# Mutations in an antibody Fv designed against a HesB-like selenoprotein

Target, a HesB-like selenoprotein from Peptostreptococcaceae: MENVISIDKKASDELKSILSSMSINADTIRIFISGMACHGPMFNIAKDEEKSNDYATEFDGIKYVADKALMEEFGGFEIQYLEEDSFHGLYVKPQIVADAGGCGSCSGCH

Starting Fv: VH: QVQLQQPGAELVKPGASVKLSCKASGYDITDSPMNWVKQRPGQGLEWIGNIDVFLGYLNYNERFKSKATLTVDTSSSTAYMQLSSLTSDDSAVYYCARLPDGYSPDSYWGQGTLVTVSA VL: EIVMTQAAPSVPVTPGESVSISCRSSKSLTASLGLTFLYWFLQRPGQSPQLLIYRATNRYSGVPDRFSGSGSGTAFTLRISRVEAEDVGVYYCLQTLMYPYTFGAGTKLELK

Structure prediction before any mutation:
């Protein structure tokens, strides 16, 4: 059983570029639930410190953390860099995609 | 120590544009999205949108998509909202705010800028 | 769009009384892991809003313990025990579960 946080090299390089361009001295990044979209929970990242109830892993000099309960519910996470005509940036994808059967009245989803 | 500094007032003519500023001090402007909120005199609060300074994402309330443009200058720690094609309906107090989210409980509000649209 | 309803536009109160302010949402504000994206703010006359309660039940730093929040799902209550004159103002609930973020219309606490 392998609930992990993974990040591809492109995403890691982009994150480091953002941190450098903003003069942010951070070595730990947290994944958290930022809200809900039509297709299920939305996840985002923030600067933080590792806490006692976290899963933690390191990639390329940055530590990635998430609450162990969050890891258990969603099977881990993958941080990707997406670059498409209408979107570019860091994207946090859960390994287990919950079926969001309640999207029918979500007016802001489009 | 944490402050969101906004100018107190702007008097503008109908049809013009105005760019409202919100300077953050005492915390890192990249820590959370900057939100903008409208309040007409004697009325409630209306969320305009936010900008995620860390990731550069923008979210607008559909009612304001053609009215407001949100930007940030990270080098000066200042968020901006430009309001275009001003009418009397745009006369209001406009706040910038850090709102709590699923991670951080922090909340800070500017003192608001009173925009008066008058011929 | 989630509609936030505060049924009472105002609540008169005598200092020292306890009061409850209600807020309802058109959708459940409870997400995965039981997180509830509901917040209470106070706007005193002439001031910007200030946070009182985050995630439905948690007092924000520096908020007196006479303020408490309760509720889950779609129904929420802010309770103020032993109301003081400084508690006068308009109380707003806010949801941040889904964009656009939406406030209730506000409930004005007035001294009798």
């Amino acid at each position: 059983m392998e609930n992990v946080i993974s990040i591809d090299k492109k995403a890691s390089d982009e994150l480091k570029s953002i941190l450098s361009s903003m003069s942010i001295n951070a070595d730990t990044i947290r994944i958290f639930i930022s809200g809900m979209a039509c297709h299920g929970p939305m996840f985002n990242i923030a600067k933080d410190e590792e806490k006692s109830n976290d899963y933690a892993t390191e990639f390329d000099g940055i530590k990635y953390v998430a609450d162990k309960a969050l890891m258990e519910e969603f099977g881990g996470f993958e941080i990707q860099y997406l670059e498409e005509d209408s979107f570019h940036g860091l994207y946090v994808k859960p390994q287990i995609v919950a079926d969001a059967g309640g999207c029918g009245s979500c007016s802001g989803c489009h | 120590q944490v402050q969101l500094q906004q100018p107190g007032a702007e008097l503008v003519k109908p049809g013009a544009s105005v760019k409202l500023s919100c300077k953050a001090s005492g915390y890192d402007i990249t820590d959370s999205p900057m939100n903008w909120v409208k309040q007409r005199p004697g009325q409630g609060l209306e969320w305009i949108g936010n900008i995620d300074v860390f990731l550069g994402y923008l979210n607008y309330n559909e009612r304001f998509k053609s009215k407001a443009t949100l930007t940030v200058d990270t080098s000066s720690s200042t968020a901006y909202m430009q309001l275009s094609s001003l009418t009397s309906d745009d006369s209001a107090v406009y706040y910038c705010a850090r709102l709590p989210d699923g991670y951080s409980p922090d909340s800070y509000w500017g003192q608001g800028t009173l925009v008066t649209v008058s011929a | 769009e989630i509609v936030m309803t505060q049924a009472a536009p105002s609540v008169p109160v005598t200092p020292g009384e306890s009061v409850s302010i209600s807020c309802r949402s058109s959708k459940s504000l409870t997400a995965s892991l039981g997180l509830t994206f509901l917040y209470w703010f106070l706007q005193r006359p002439g001031q910007s809003p200030q946070l009182l309660i985050y995630r439905a039940t948690n007092r924000y730093s520096g908020v007196p313990d006479r303020f408490s929040g309760s509720g889950s799902g779609t129904a929420f209550t802010l309770r103020i025990s032993r109301v003081e004159a400084e508690d006068v103002g308009v109380y707003y609930c806010l949801q941040t579960l889904m964009y656009p973020y939406t406030f209730g219309a506000g409930t004005k606490l007035e001294l009798k």

Numbering is sequential along each chain and follows no antibody scheme. In the starting complex, heavy F54 lies against a hydrophobic patch of target L15, I18, L19 and I45, while heavy D28 and D31 form salt bridges with target K47. CDR-H3 covers target F32, and the light chain meets target S34 to M36 and the helix spanning A69 to F74. All structures and binding outcomes here are computed; none is measured.

Each candidate is made from and compared with the parent, the best design up to that point.

## CDR-L1 and the CDR3 loops

Light S32V replaces a serine that hydrogen-bonds to target E73 and rests against F74. Predicted affinity is lower, and the parent stays. The complex cannot be modelled reliably, so poor accommodation of the branched valine is only a possible explanation.

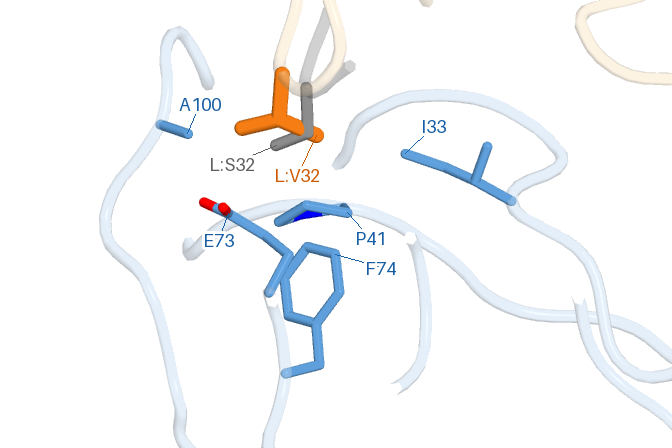
Light S32V near target E73 and F74, with the old side chain gray, the new one orange and target residues blue. Only one of the repeated predictions is pictured each time, with dashes for its possible hydrogen bonds; a bond that most other predictions lack is treated as absent in the text.

Heavy D101N+Y103P changes two residues that lie on target F32; the tyrosine also contacts target R30 and hydrogen-bonds to D48. This candidate has higher predicted affinity and becomes the parent. Heavy P103 sits against target R30, F32 and A46, while heavy N101 only grazes F32. Light L35 gains contact with target I33, and light S32 loses its hydrogen bond, which thus appears dispensable. Proline may stiffen the loop while presenting a compact nonpolar surface, but neither mutation can be credited alone.

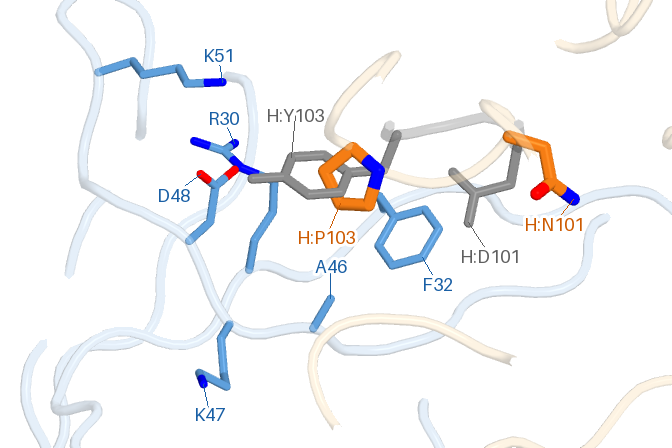
Heavy D101N+Y103P with target R30, F32, A46 and D48.

In heavy N101L + light L97N, the original asparagine skims target F32, and the original leucine lies against target M36, sharing a backbone hydrogen bond with it. Predicted affinity is much lower. Both new residues keep those contacts, and light S32 regains its bond to target E73, so the contacts do not explain the drop. A polar amide beside methionine or a poorly buried leucine could be responsible.

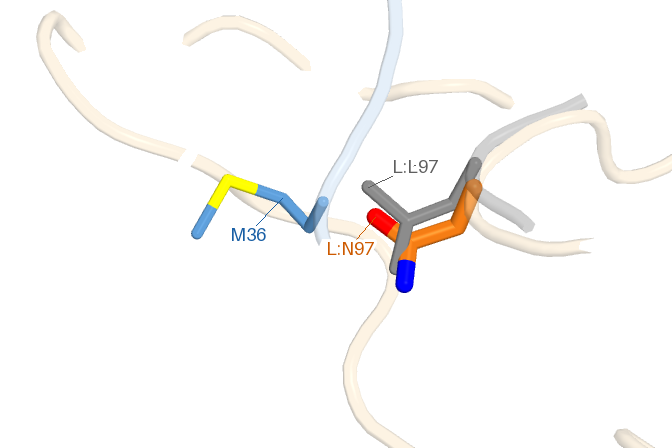
Light L97N beside target M36.

Light L33Y puts an aromatic ring where leucine nestles against target A69, L70 and E73. The result is lower predicted affinity. Tyrosine retains only L70, and heavy P103 loses contact with target R30. The long, flat side chain probably follows the helix surface less closely.

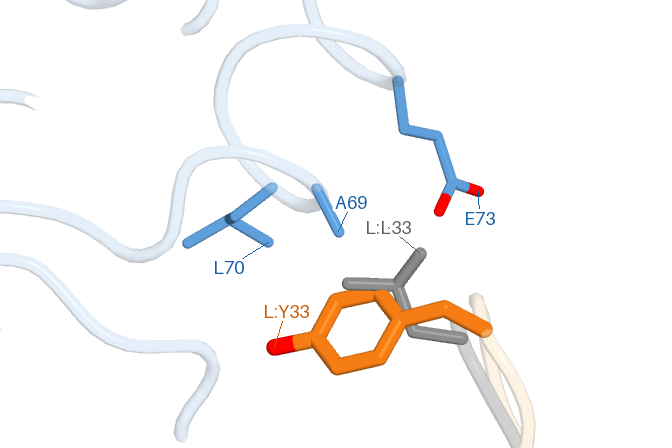
Light L33Y with target A69, L70 and E73.

Heavy G102F+P103H replaces a glycine that brushes target F32 and the proline lying on target R30, F32 and A46. Predicted affinity comes out lower. The phenylalanine makes only glancing contact with target F32 and I33, while the histidine meets F32, A46 and D48 and hydrogen-bonds to the K47 backbone. Other contacts appear, but the heavy D31 salt bridge is lost, as are contacts of light L33 with target A69 and light L35 with target I33. The bulkier loop may shift both chains on the site.

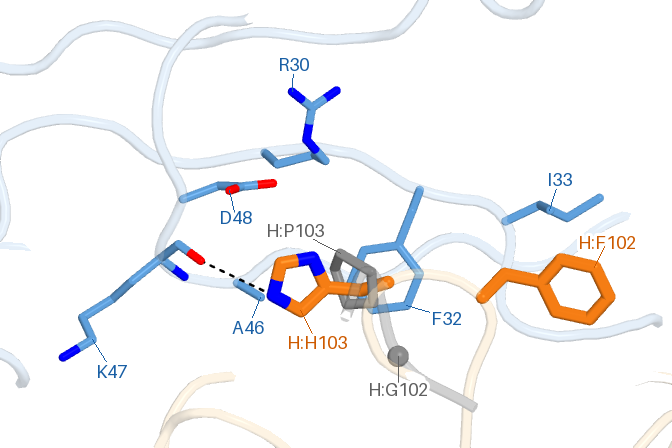
Heavy G102F+P103H with target R30, F32, I33, A46, K47 and D48.

## Around target F32, M36 and the A69–F74 helix

Light Y99L alters a CDR-L3 tyrosine with no consistent target contact. The candidate's predicted affinity is lower. Leucine also stays clear of the target, while light A31 loses target M36 and light L35 loses target I33. The ring may help hold neighbouring CDR-L1 in position.

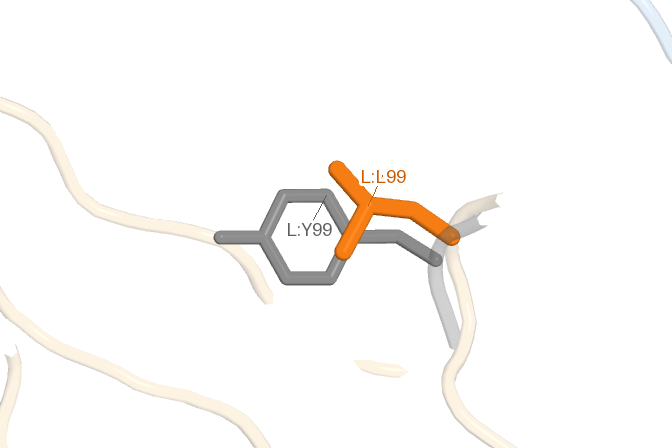
Light Y99L, with no target residue close enough to draw.

Light L33I exchanges the leucine on target A69, L70 and E73 for its isomer. Predicted affinity is far lower, and no dependable binding arrangement emerges. Since size and hydrophobicity hardly change, shape is the likely cause: isoleucine branches next to the backbone, where it may crowd the loop.

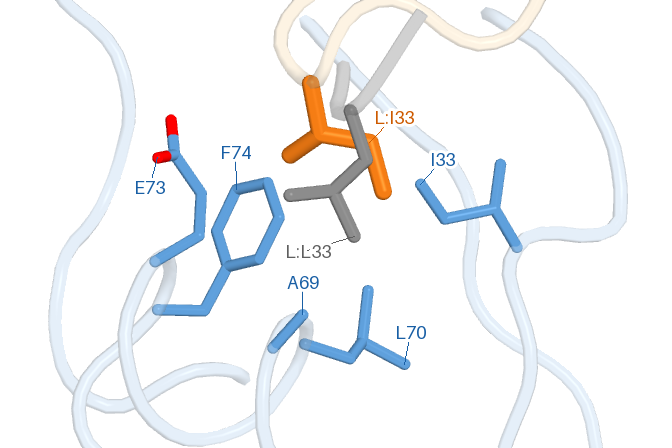
Light L33I with target A69, L70, E73 and F74.

Heavy N101E+G102D introduces acids at two positions in marginal contact with target F32. Together they give lower predicted affinity. Heavy E101 remains marginal, heavy D102 settles against F32, and heavy P103 adds contact with target D48. Charge beside a nonpolar ring, or the loss of glycine's flexibility, may outweigh the added contact.

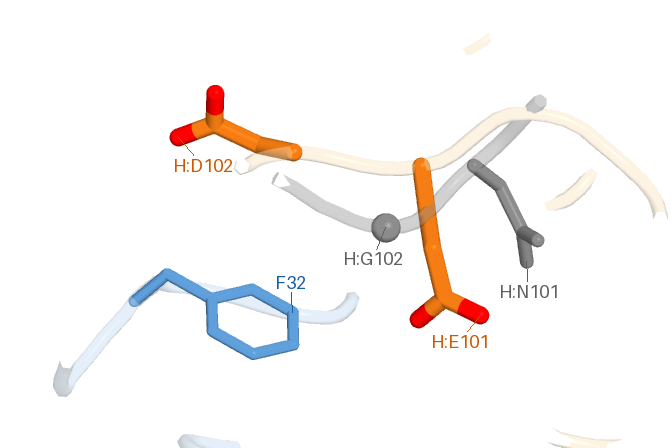
Heavy N101E+G102D beside target F32.

Light S32I enlarges the serine, which in this parent rests on target F74 without bonding to E73. Predicted affinity is much lower, and the Fv's placement is uncertain. Taken with the valine result, this suggests that the position suits a small or polar residue better than a branched hydrophobic one.

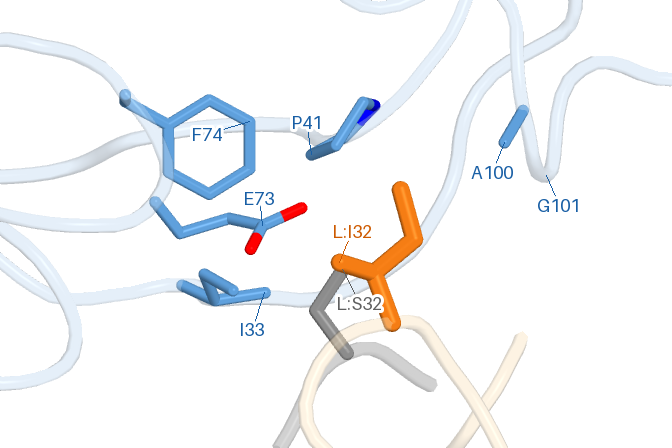
Light S32I near target I33, P41, E73 and F74.

Light L97V shortens the leucine that contacts target M36 and pairs with its backbone. Predicted affinity is higher, and the mutation is carried forward. Valine preserves both interactions, so the contacts offer no clear reason. It may favor an extended backbone suited to the pairing while remaining nonpolar, unlike the asparagine tried earlier.

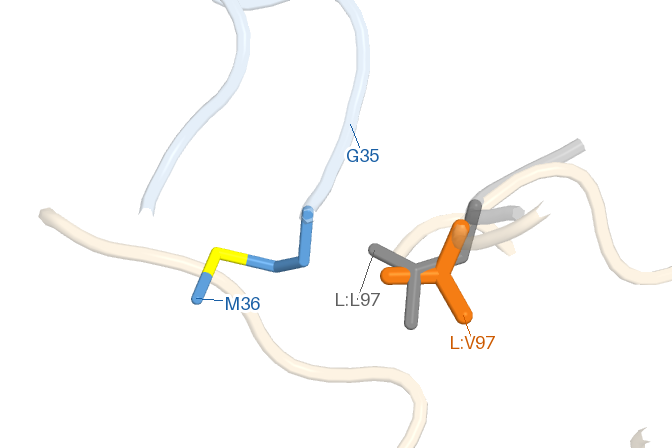
Light L97V with target G35 and M36.

## The CDR1 loops and CDR-H2

Heavy D28N + light K27R changes an aspartate salt-bridged to target K47 and a lysine that grazes target C106 and S107. The pair has far lower predicted affinity. Heavy N28 merely brushes target S23, and light R27 has no lasting contact. Loss of the salt bridge is the likelier cause, since arginine conserves lysine's charge, but the mutations are not tested separately.

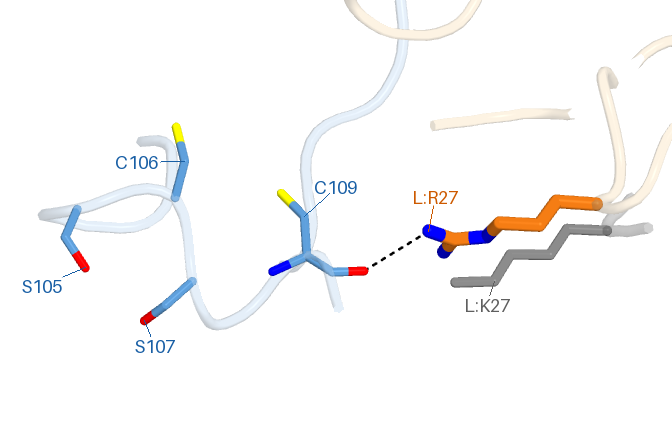
Light K27R near target S105, C106, S107 and C109.

Heavy P33D replaces a CDR-H1 proline that makes no persistent contact with the target. With higher predicted affinity, this candidate becomes the parent. The aspartate makes no persistent contact either, but heavy F54 now reaches target K47 and light V97 reaches target G35. The benefit is probably indirect, perhaps because removing proline lets the loops settle more closely.

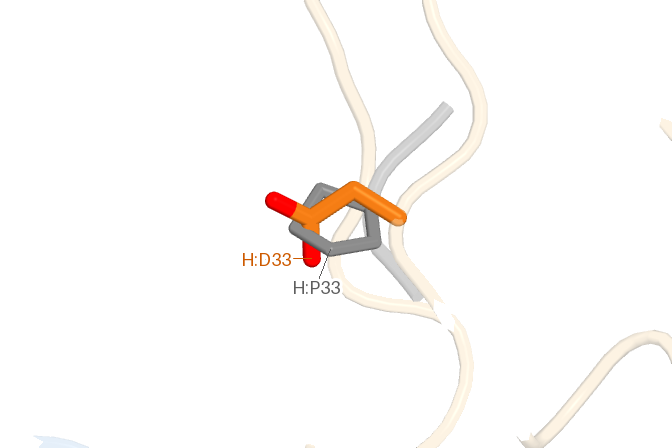
Heavy P33D, with no target residue near enough to show.

Heavy Y57S truncates a tyrosine that hydrogen-bonds to the backbone of target L90. Predicted affinity is lower than the parent's. Serine holds no stable target contact; although it also has a hydroxyl, it is presumably too short to span the gap.

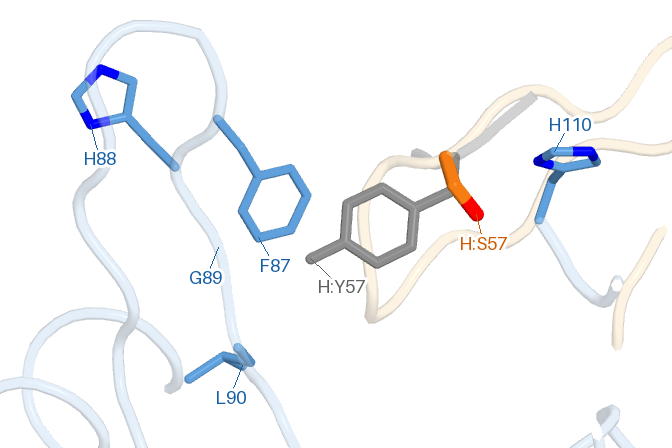
Heavy Y57S with target F87, H88, G89 and L90.

Heavy D52N + light L33Y alters an aspartate now in faint contact with target N44 and the leucine on target A69, L70 and E73. Predicted affinity is much lower, leaving the parent in place. No trustworthy complex is available to inspect. Light L33Y alone costs less, so heavy D52N may add to the penalty, although the two candidates have different parents.

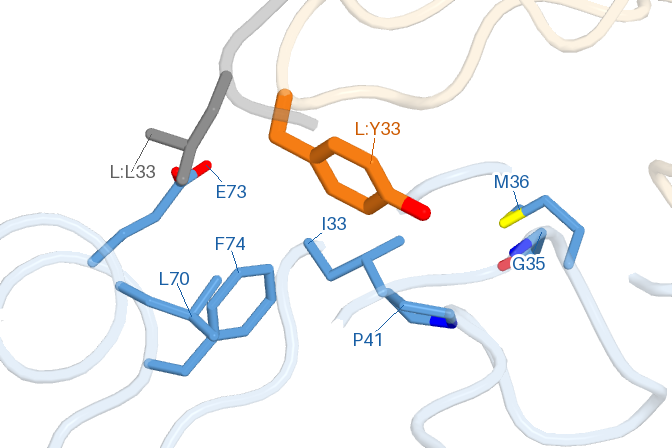
Light L33Y with target I33, L70, E73 and F74.

## The whole interface

The best design carries heavy P33D+D101N+Y103P and light L97V. Its interface is modelled with confidence, and its predicted affinity is far higher than that of the starting Fv.

Final Fv: VH: QVQLQQPGAELVKPGASVKLSCKASGYDITDSDMNWVKQRPGQGLEWIGNIDVFLGYLNYNERFKSKATLTVDTSSSTAYMQLSSLTSDDSAVYYCARLPNGPSPDSYWGQGTLVTVSA VL: EIVMTQAAPSVPVTPGESVSISCRSSKSLTASLGLTFLYWFLQRPGQSPQLLIYRATNRYSGVPDRFSGSGSGTAFTLRISRVEAEDVGVYYCLQTVMYPYTFGAGTKLELK

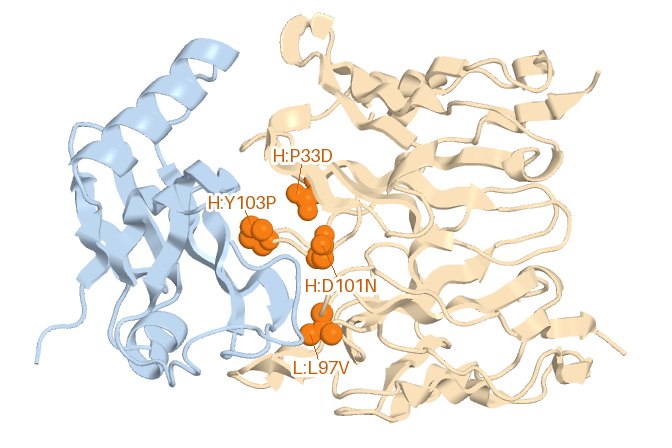
The final complex, with the target pale blue, the Fv pale orange and side chains that differ from the start as orange spheres.

On the heavy chain, the predictions favor acids at 28 and 31 facing target K47, and a long hydrogen-bonding tyrosine at 57 reaching the target L90 backbone. Heavy F54 covers the hydrophobic patch, though no alternative is tested. Over target F32, they favor a compact CDR-H3 with N101, G102 and P103. Aspartate is preferred to proline at heavy 33, apparently indirectly.

On the light chain, they favor a small serine at 32 against target F74, leucine at 33 on the same helix, and a compact nonpolar valine at 97 whose backbone pairs with target M36. Light A31, L35 and F37 cover target I33 to M36, and light Y99 seems to offer indirect support.

The predictions argue against β-branched residues at light 32 or 33, tyrosine at light 33, and shortening heavy Y57 or light Y99. On the weaker evidence of paired mutations, they also disfavor added bulk or negative charge in CDR-H3, a polar residue at light 97, and neutralizing heavy D28 or D52.